The starting design is a 126-residue nanobody (VHH) modelled against the Streptomyces protein annotated as DNA mismatch repair protein MutT. All structures here are computed, so every binding effect is a prediction, not a measurement.

Target sequence: MTYKRSAGLLLFRRTGDGSRPEPGNGAGNGAGNGAGNGAGAGVEVLLGHMGGPLWSGKTSGDWAIPKGEYGPEETPRDAARREFTEEIGLPPPEGEYLPLGEVRLSSGKLVTIWAVEADLDPALMVPGTFTLEWPPHSGNVQEFPELDRVAWCTPEMAQNMLIPSQLPFLERLLVLLKA

Starting nanobody: QVQLVESGGGLVQPGGSLRLSCAASGFTFSRFIMNWVRQPPGKGLEWVSGITGDGSVITYADSVEGRFTIIRDNDKKMVYLQMTSLKTEDTAVYYCAKDKYDLEDYDGYRNEIDSEGQGTQVTVSS

Numbering runs sequentially along each chain, not by an antibody scheme. The binder's Ile33, Val57 and Thr59 gather around target Leu54, and its framework Trp47 lies against target Trp134, Pro135 and Pro136. In CDR3, the third binding loop, Asp105 forms a salt bridge with target Lys109, while Asp107 pairs with both that lysine and target Lys67.

## Candidate 1

What does T52M+E104D do to binding? It enhances predicted binding, and this candidate becomes the current lead.

In CDR2, Thr52 only grazes target Leu54, whereas the longer methionine rests against target Leu54, Trp55 and Lys58. In CDR3, Asp104 keeps the backbone hydrogen bond to target Ser165 but loses glutamate's contacts with target Leu105 and Ser106. The added packing plausibly helps, though the two replacements are not separated.

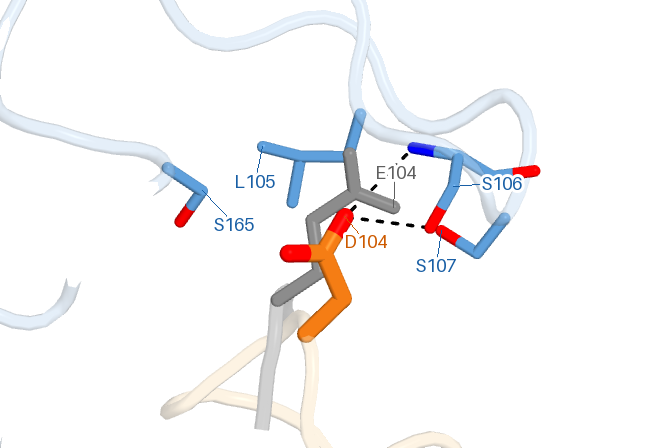
E104D near target Leu105, Ser106 and Ser165, with the old side chain gray, the new one orange and target residues blue. Throughout, dashed lines are the polar contacts of just the one model drawn; the text goes by what most predictions agree on, which may be fewer bonds.

## Candidate 2

Would you expect L103V+Y106L+Y109A+I113Y to help the binder engage? No, it should hinder engagement greatly, so the lead stands.

Binder Leu106 finds nonpolar contacts but lacks tyrosine's hydrogen bonds to the backbone of target Glu146 and Leu147. The binder's smaller Val103 and Ala109 draw away from target Trp55, while its Tyr113 stays as peripheral as isoleucine. Lost hydrogen bonds and reduced reach may both contribute.

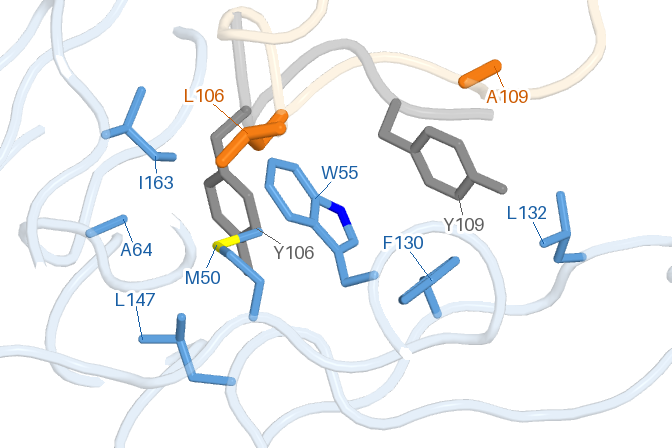
Y106L+Y109A among target Met50, Trp55, Leu132, Leu147 and Ile163.

## Candidate 3

Consider S56N+N111L. Does it raise, lower or preserve binding? It lowers predicted binding sharply and is dropped.

In the lead, binder Ser56 hydrogen-bonds to target Lys58, and binder Asn111 sits against target Leu132 and Trp134. Leucine might seem suited to those nonpolar neighbours, but the candidate cannot be placed reliably, so contacts cannot explain the result.

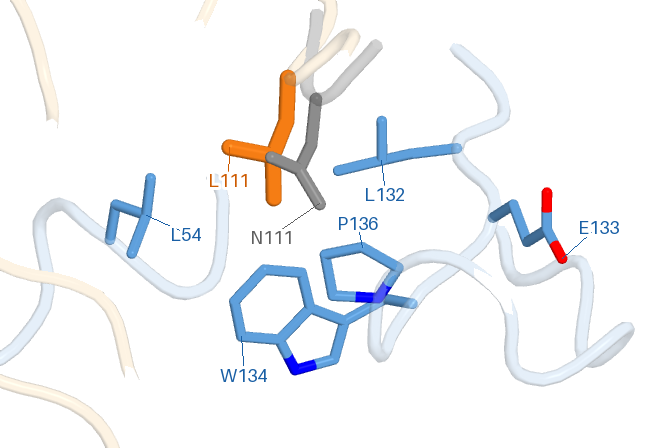
N111L beside target Leu132, Trp134 and Pro136.

## Candidate 4

Would D105T+Y106K help or hurt the interaction? It is predicted to hurt, and neither replacement is kept.

Binder Thr105 still touches target Leu105 and Lys109 but cannot make aspartate's salt bridges to target Lys67 and Lys109. Binder Lys106 gives up tyrosine's hydrogen bonds and brings positive charge near target Lys67. Together they probably make CDR3 a poorer match for these lysines.

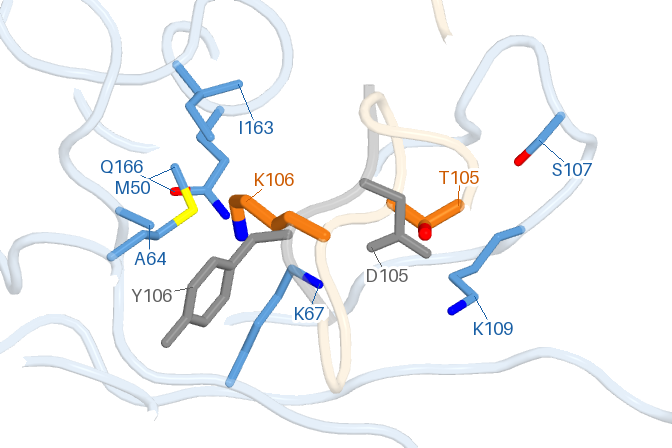
D105T+Y106K near target Met50, Lys67 and Lys109.

## Candidate 5

How does predicted affinity change with V57W+D104H+D107P+R110V? It falls steeply, leaving the lead in place.

No dependable arrangement emerges, so only the old contacts offer clues. Binder Asp107 pairs with target Lys67 and Lys109 and hydrogen-bonds to target Ser6, which proline's side chain cannot do. Tryptophan might also crowd binder Val57's place against target Leu54, but no single replacement can be blamed.

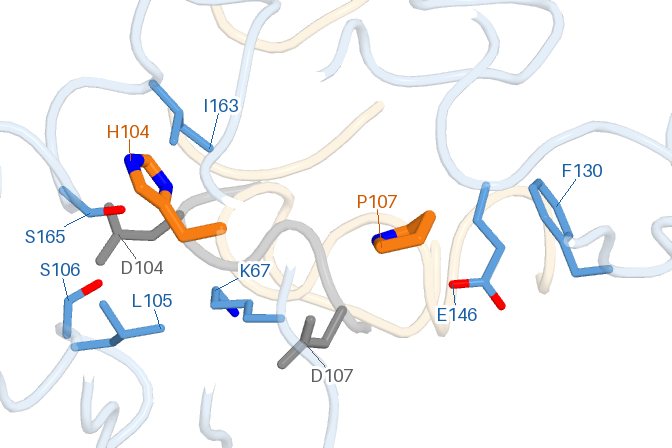
D104H+D107P laid onto the earlier design's pose, with target Lys67, Ser106 and Ser165.

## Candidate 6

What effect does D104Y+D105Q+Y109R+N111I have on binding? It severely impairs modelled binding and is set aside.

This CDR3 loses two acids, including the Asp105 that pairs with target Lys67 and Lys109, and gains an arginine. A charge mismatch is a reasonable guess, but the placement is too uncertain to reveal new contacts.

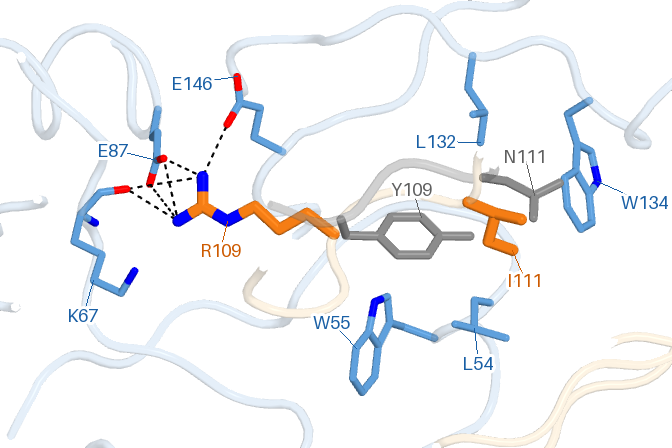
Y109R+N111I with target Leu54, Trp55, Leu132 and Trp134.

## Candidate 7

Should M52T+N111G help the binder engage? No, engagement is expected to suffer badly, and the lead is retained.

Binder Thr52 gives up methionine's packing on target Leu54, Trp55 and Lys58, and nearby binder Ser56 and Val57 also let go of that lysine. Binder Gly111 loses asparagine's contacts with target Leu132 and Trp134. Two patches loosen at once, so this comparison cannot divide the cost.

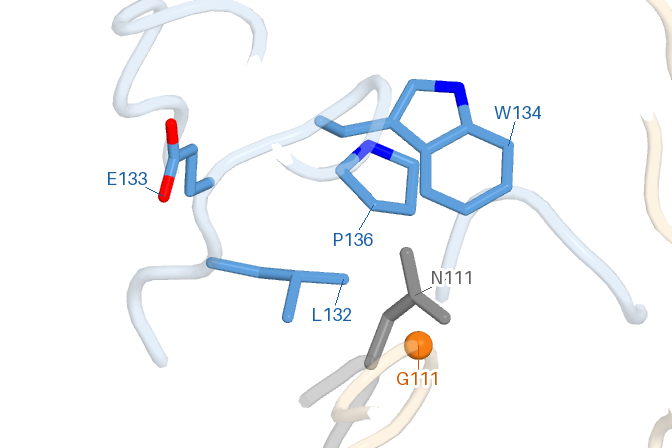
N111G beside target Leu132, Trp134 and Pro136.

## Candidate 8

Does M52Q+D54Q+Y106M+D107Y raise, lower or preserve binding? It lowers computed binding and is not adopted.

Replacing binder Asp54 and Asp107 removes their salt bridges to target Lys58, Lys67 and Lys109. Binder Gln52 retains only target Trp55, and binder Met106 packs without tyrosine's hydrogen bonds. A new salt bridge from binder Arg110 to target Glu146 apparently cannot compensate.

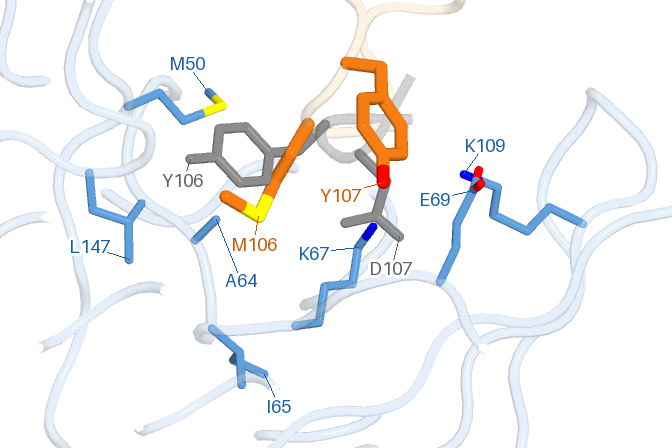
Y106M+D107Y near target Met50, Lys67, Glu69 and Lys109.

## Candidate 9

Would I33V+L103E help or hurt? It helps the predicted interaction, and both replacements enter the current lead.

In CDR1, Val33 touches target Leu54 just as isoleucine does. In CDR3, Glu103 takes over leucine's contact with target Trp55, presumably using its methylene groups. With the partners unchanged, the contacts do not explain the gain.

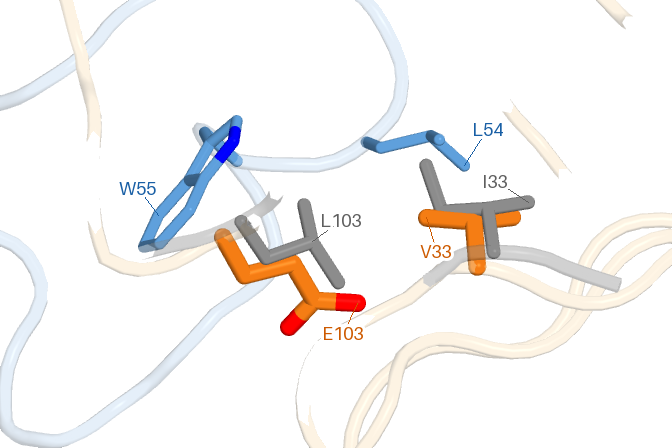
I33V+L103E beside target Leu54 and Trp55.

## Candidate 10

What happens to predicted affinity with I58K+Y106D+N111G+I113F? It rises, and all four replacements are carried forward.

Binder Asp106 trades tyrosine's hydrogen bonds to the target backbone for a salt bridge with target Lys67 and a hydrogen bond to target Gln166, while still touching target Met50. Binder Phe113 meets target His137 instead of Pro136, binder Gly111 sheds asparagine's packing, and binder Lys58 makes no lasting contact. Elsewhere, binder Tyr101 and Asp104 gain hydrogen bonds to target Trp55 and Ser106, respectively. The new charge pair is an appealing explanation, though it is not tested alone.

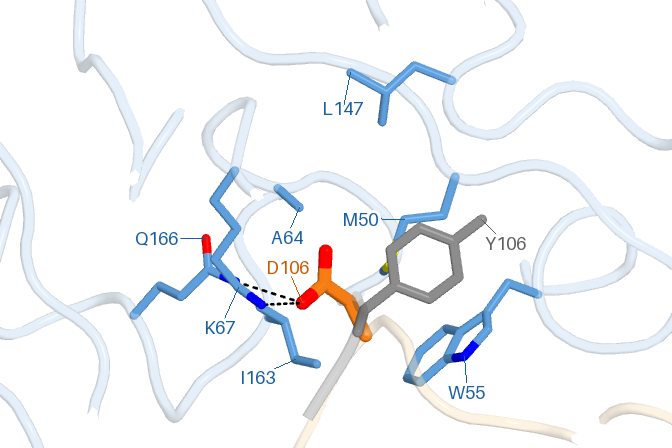
Y106D among target Met50, Ala64, Lys67 and Gln166.

## Candidate 11

What does M52T+D104G do to binding? It greatly impairs predicted binding, so the lead is unchanged.

Binder Thr52 reaches target Leu54 but no longer Trp55 or Lys58. Binder Gly104 exchanges aspartate's hydrogen bonds with target Ser106 and Ser165 for a backbone bond to target Ser107, and binder Asp105 loses its salt bridge to target Lys67. Glycine's flexibility may let the loop rearrange.

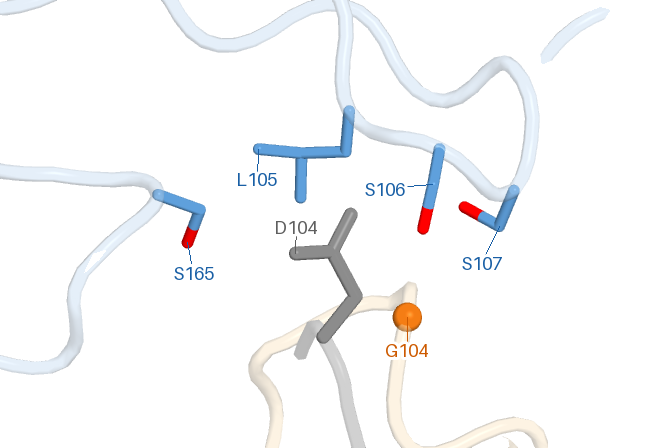
D104G near target Ser106, Ser107 and Ser165.

## Candidate 12

Would you expect M52T+D104E to aid engagement? No, it should hinder it, and the pair is discarded.

Binder Glu104 preserves aspartate's hydrogen bonds and adds contact with target Leu105, while binder Thr52 merely skims methionine's patch, suggesting that lost packing is the cost. This candidate differs from the previous one only at binder position 104, so its smaller setback favors glutamate over glycine there.

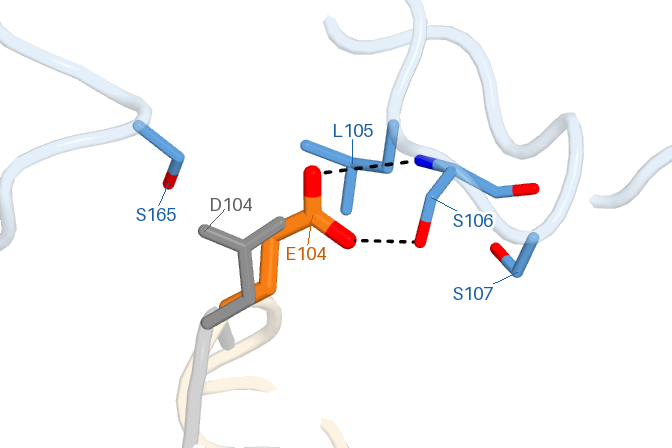
D104E near target Leu105, Ser106 and Ser165.

## Candidate 13

Consider V33I+M52T+D106Y+G111N. Is binding raised, lowered or preserved? Modelled binding is much lower, and the lead holds.

All four replacements restore starting residues. Binder Ile33, Tyr106 and Asn111 gain packing, but the tyrosine forfeits aspartate's links to target Lys67 and Gln166, and binder Thr52 loses target Trp55 and Lys58. The added packing seems a poor substitute for these interactions.

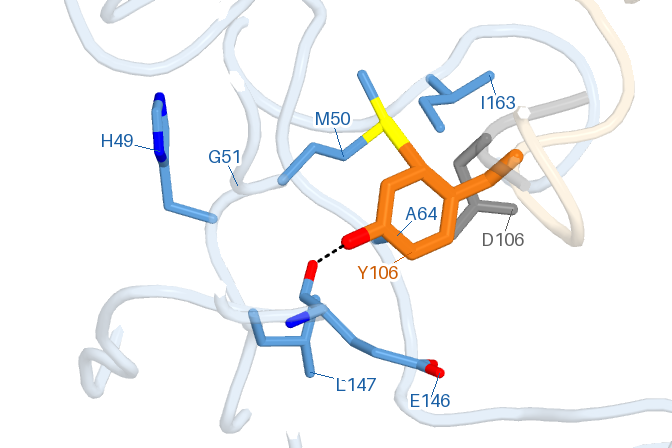
D106Y among target Met50, Ala64, Glu146, Leu147 and Ile163.

## Candidate 14

Would M52W+D102Y help or hurt? It is predicted to hurt considerably and is not kept.

Binder Trp52 contacts target Trp55 and Lys58 but misses Leu54, and binder Tyr102 swaps a hydrogen bond to target Ser106 for packing. The nanobody shifts, pulling its Trp47 off target Pro135 and Pro136 and breaking its Asp54 salt bridge. Either new ring may be too bulky for the earlier fit.

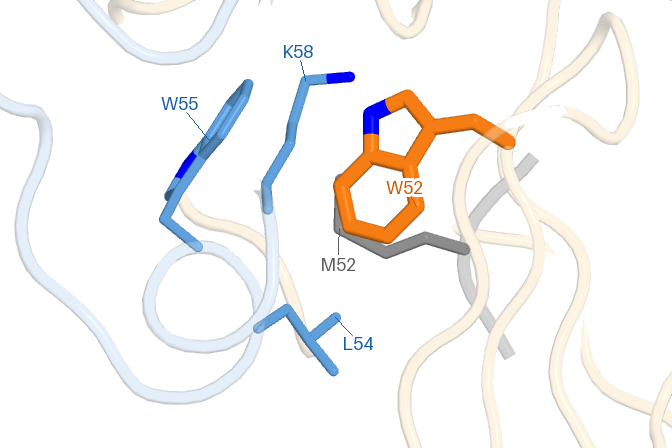
M52W beside target Leu54, Trp55 and Lys58.

## Candidate 15

How does predicted affinity respond to D104L+D106S? It drops sharply, and the lead stays.

Binder Leu104 keeps the backbone bond to target Ser165 but loses aspartate's hydrogen bonds to target Ser106. Binder Ser106 hydrogen-bonds to target Lys67 and Gln166, yet lacks aspartate's charge and its packing against target Met50 and Ala64. One or both acids probably matter.

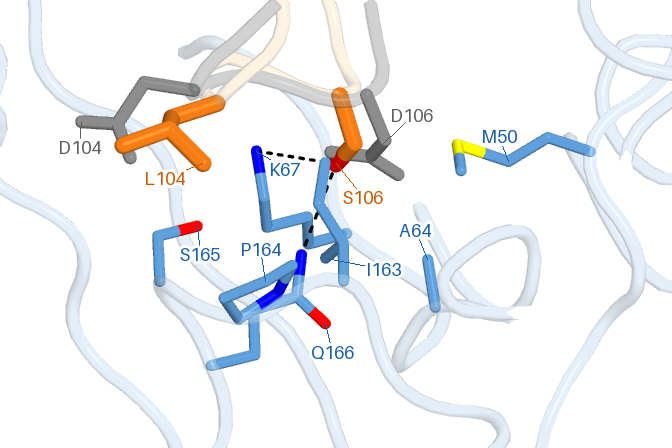
D104L+D106S near target Met50, Lys67, Ser165 and Gln166.

## Candidate 16

How does R31K+T59S affect binding? It weakens computed binding greatly and is rejected.

Binder Lys31 keeps the charge but loses arginine's hydrogen bond to target Ser106. Binder Ser59, lacking threonine's methyl group, only brushes target Trp134. Binder Tyr101 and Asp104 lose hydrogen bonds too, suggesting that even conservative replacements can disturb the wider interface.

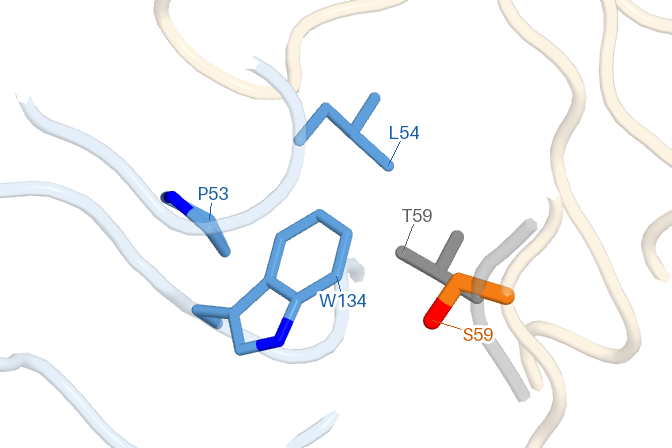
T59S beside target Pro53, Leu54 and Trp134.

## Candidate 17

Should D102Q+E103L+D106N+Y109V help engagement? No, it is expected to hinder it severely, and the lead remains.

Binder Gln102 still hydrogen-bonds to target Ser106, and binder Leu103 settles against target Trp55. However, binder Asn106 offers target Lys67 a hydrogen bond in place of a salt bridge, and binder Val109 loses tyrosine's packing on target Leu54, Leu132 and Trp134. Lost charge and aromatic surface could both contribute.

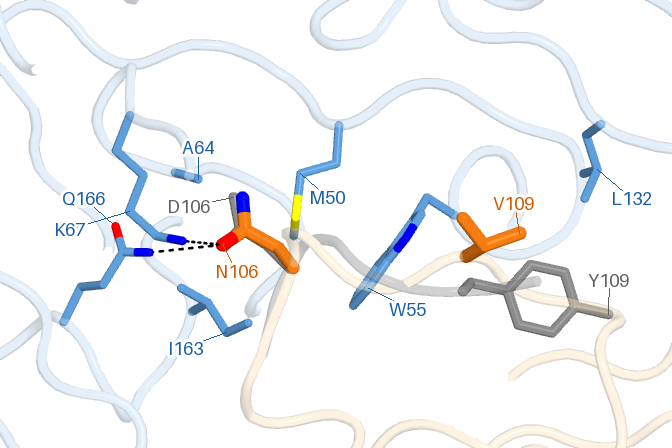
D106N+Y109V with target Met50, Lys67, Leu132 and Gln166.

## What the predictions favor

The best design is candidate 10, which carries I33V+T52M+I58K+L103E+E104D+Y106D+N111G+I113F. It is predicted to bind far better than the start, with a confidently modelled interface.

Final nanobody: QVQLVESGGGLVQPGGSLRLSCAASGFTFSRFVMNWVRQPPGKGLEWVSGIMGDGSVKTYADSVEGRFTIIRDNDKKMVYLQMTSLKTEDTAVYYCAKDKYDEDDDDGYRGEFDSEGQGTQVTVSS

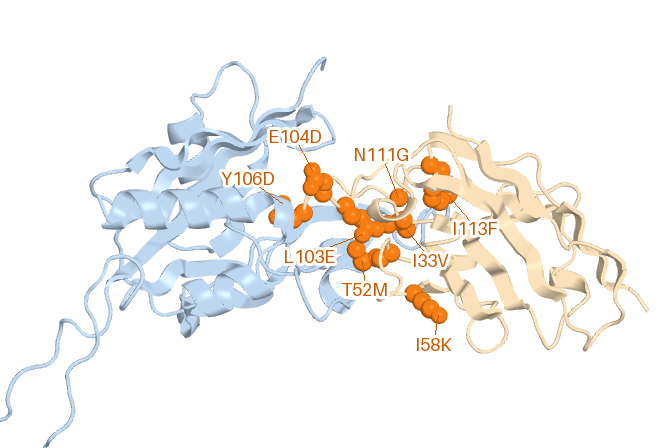
The final complex, with the target pale blue, the binder pale orange and side chains that differ from the start as orange spheres.

Because replacements come in groups, preferences at single positions are largely inferred. The predictions favor an acidic CDR3, with Asp105, Asp106 and Asp107 facing the target's Lys67 and Lys109 patch. They also favor hydrogen-bonding side chains around target Ser106, supplied by binder Arg31, Asp102 and Asp104.

Around target Leu54, Trp55 and Lys58, the preferred binder offers a flexible, nonpolar Met52, supported by nonpolar Val57, acidic Asp54 and aromatic Tyr101. Binder Trp47, Thr59 and Tyr109 cover target Trp134, and binder Phe113 meets target His137.

The changes to avoid are those seen in candidates with weaker predicted binding: exchanging binder Met52 for a shorter, more polar or bulkier residue, neutralizing the CDR3 acids, placing positive charge near target Lys67, shrinking binder Tyr109, or replacing binder Arg31 and Thr59 together, even with close relatives.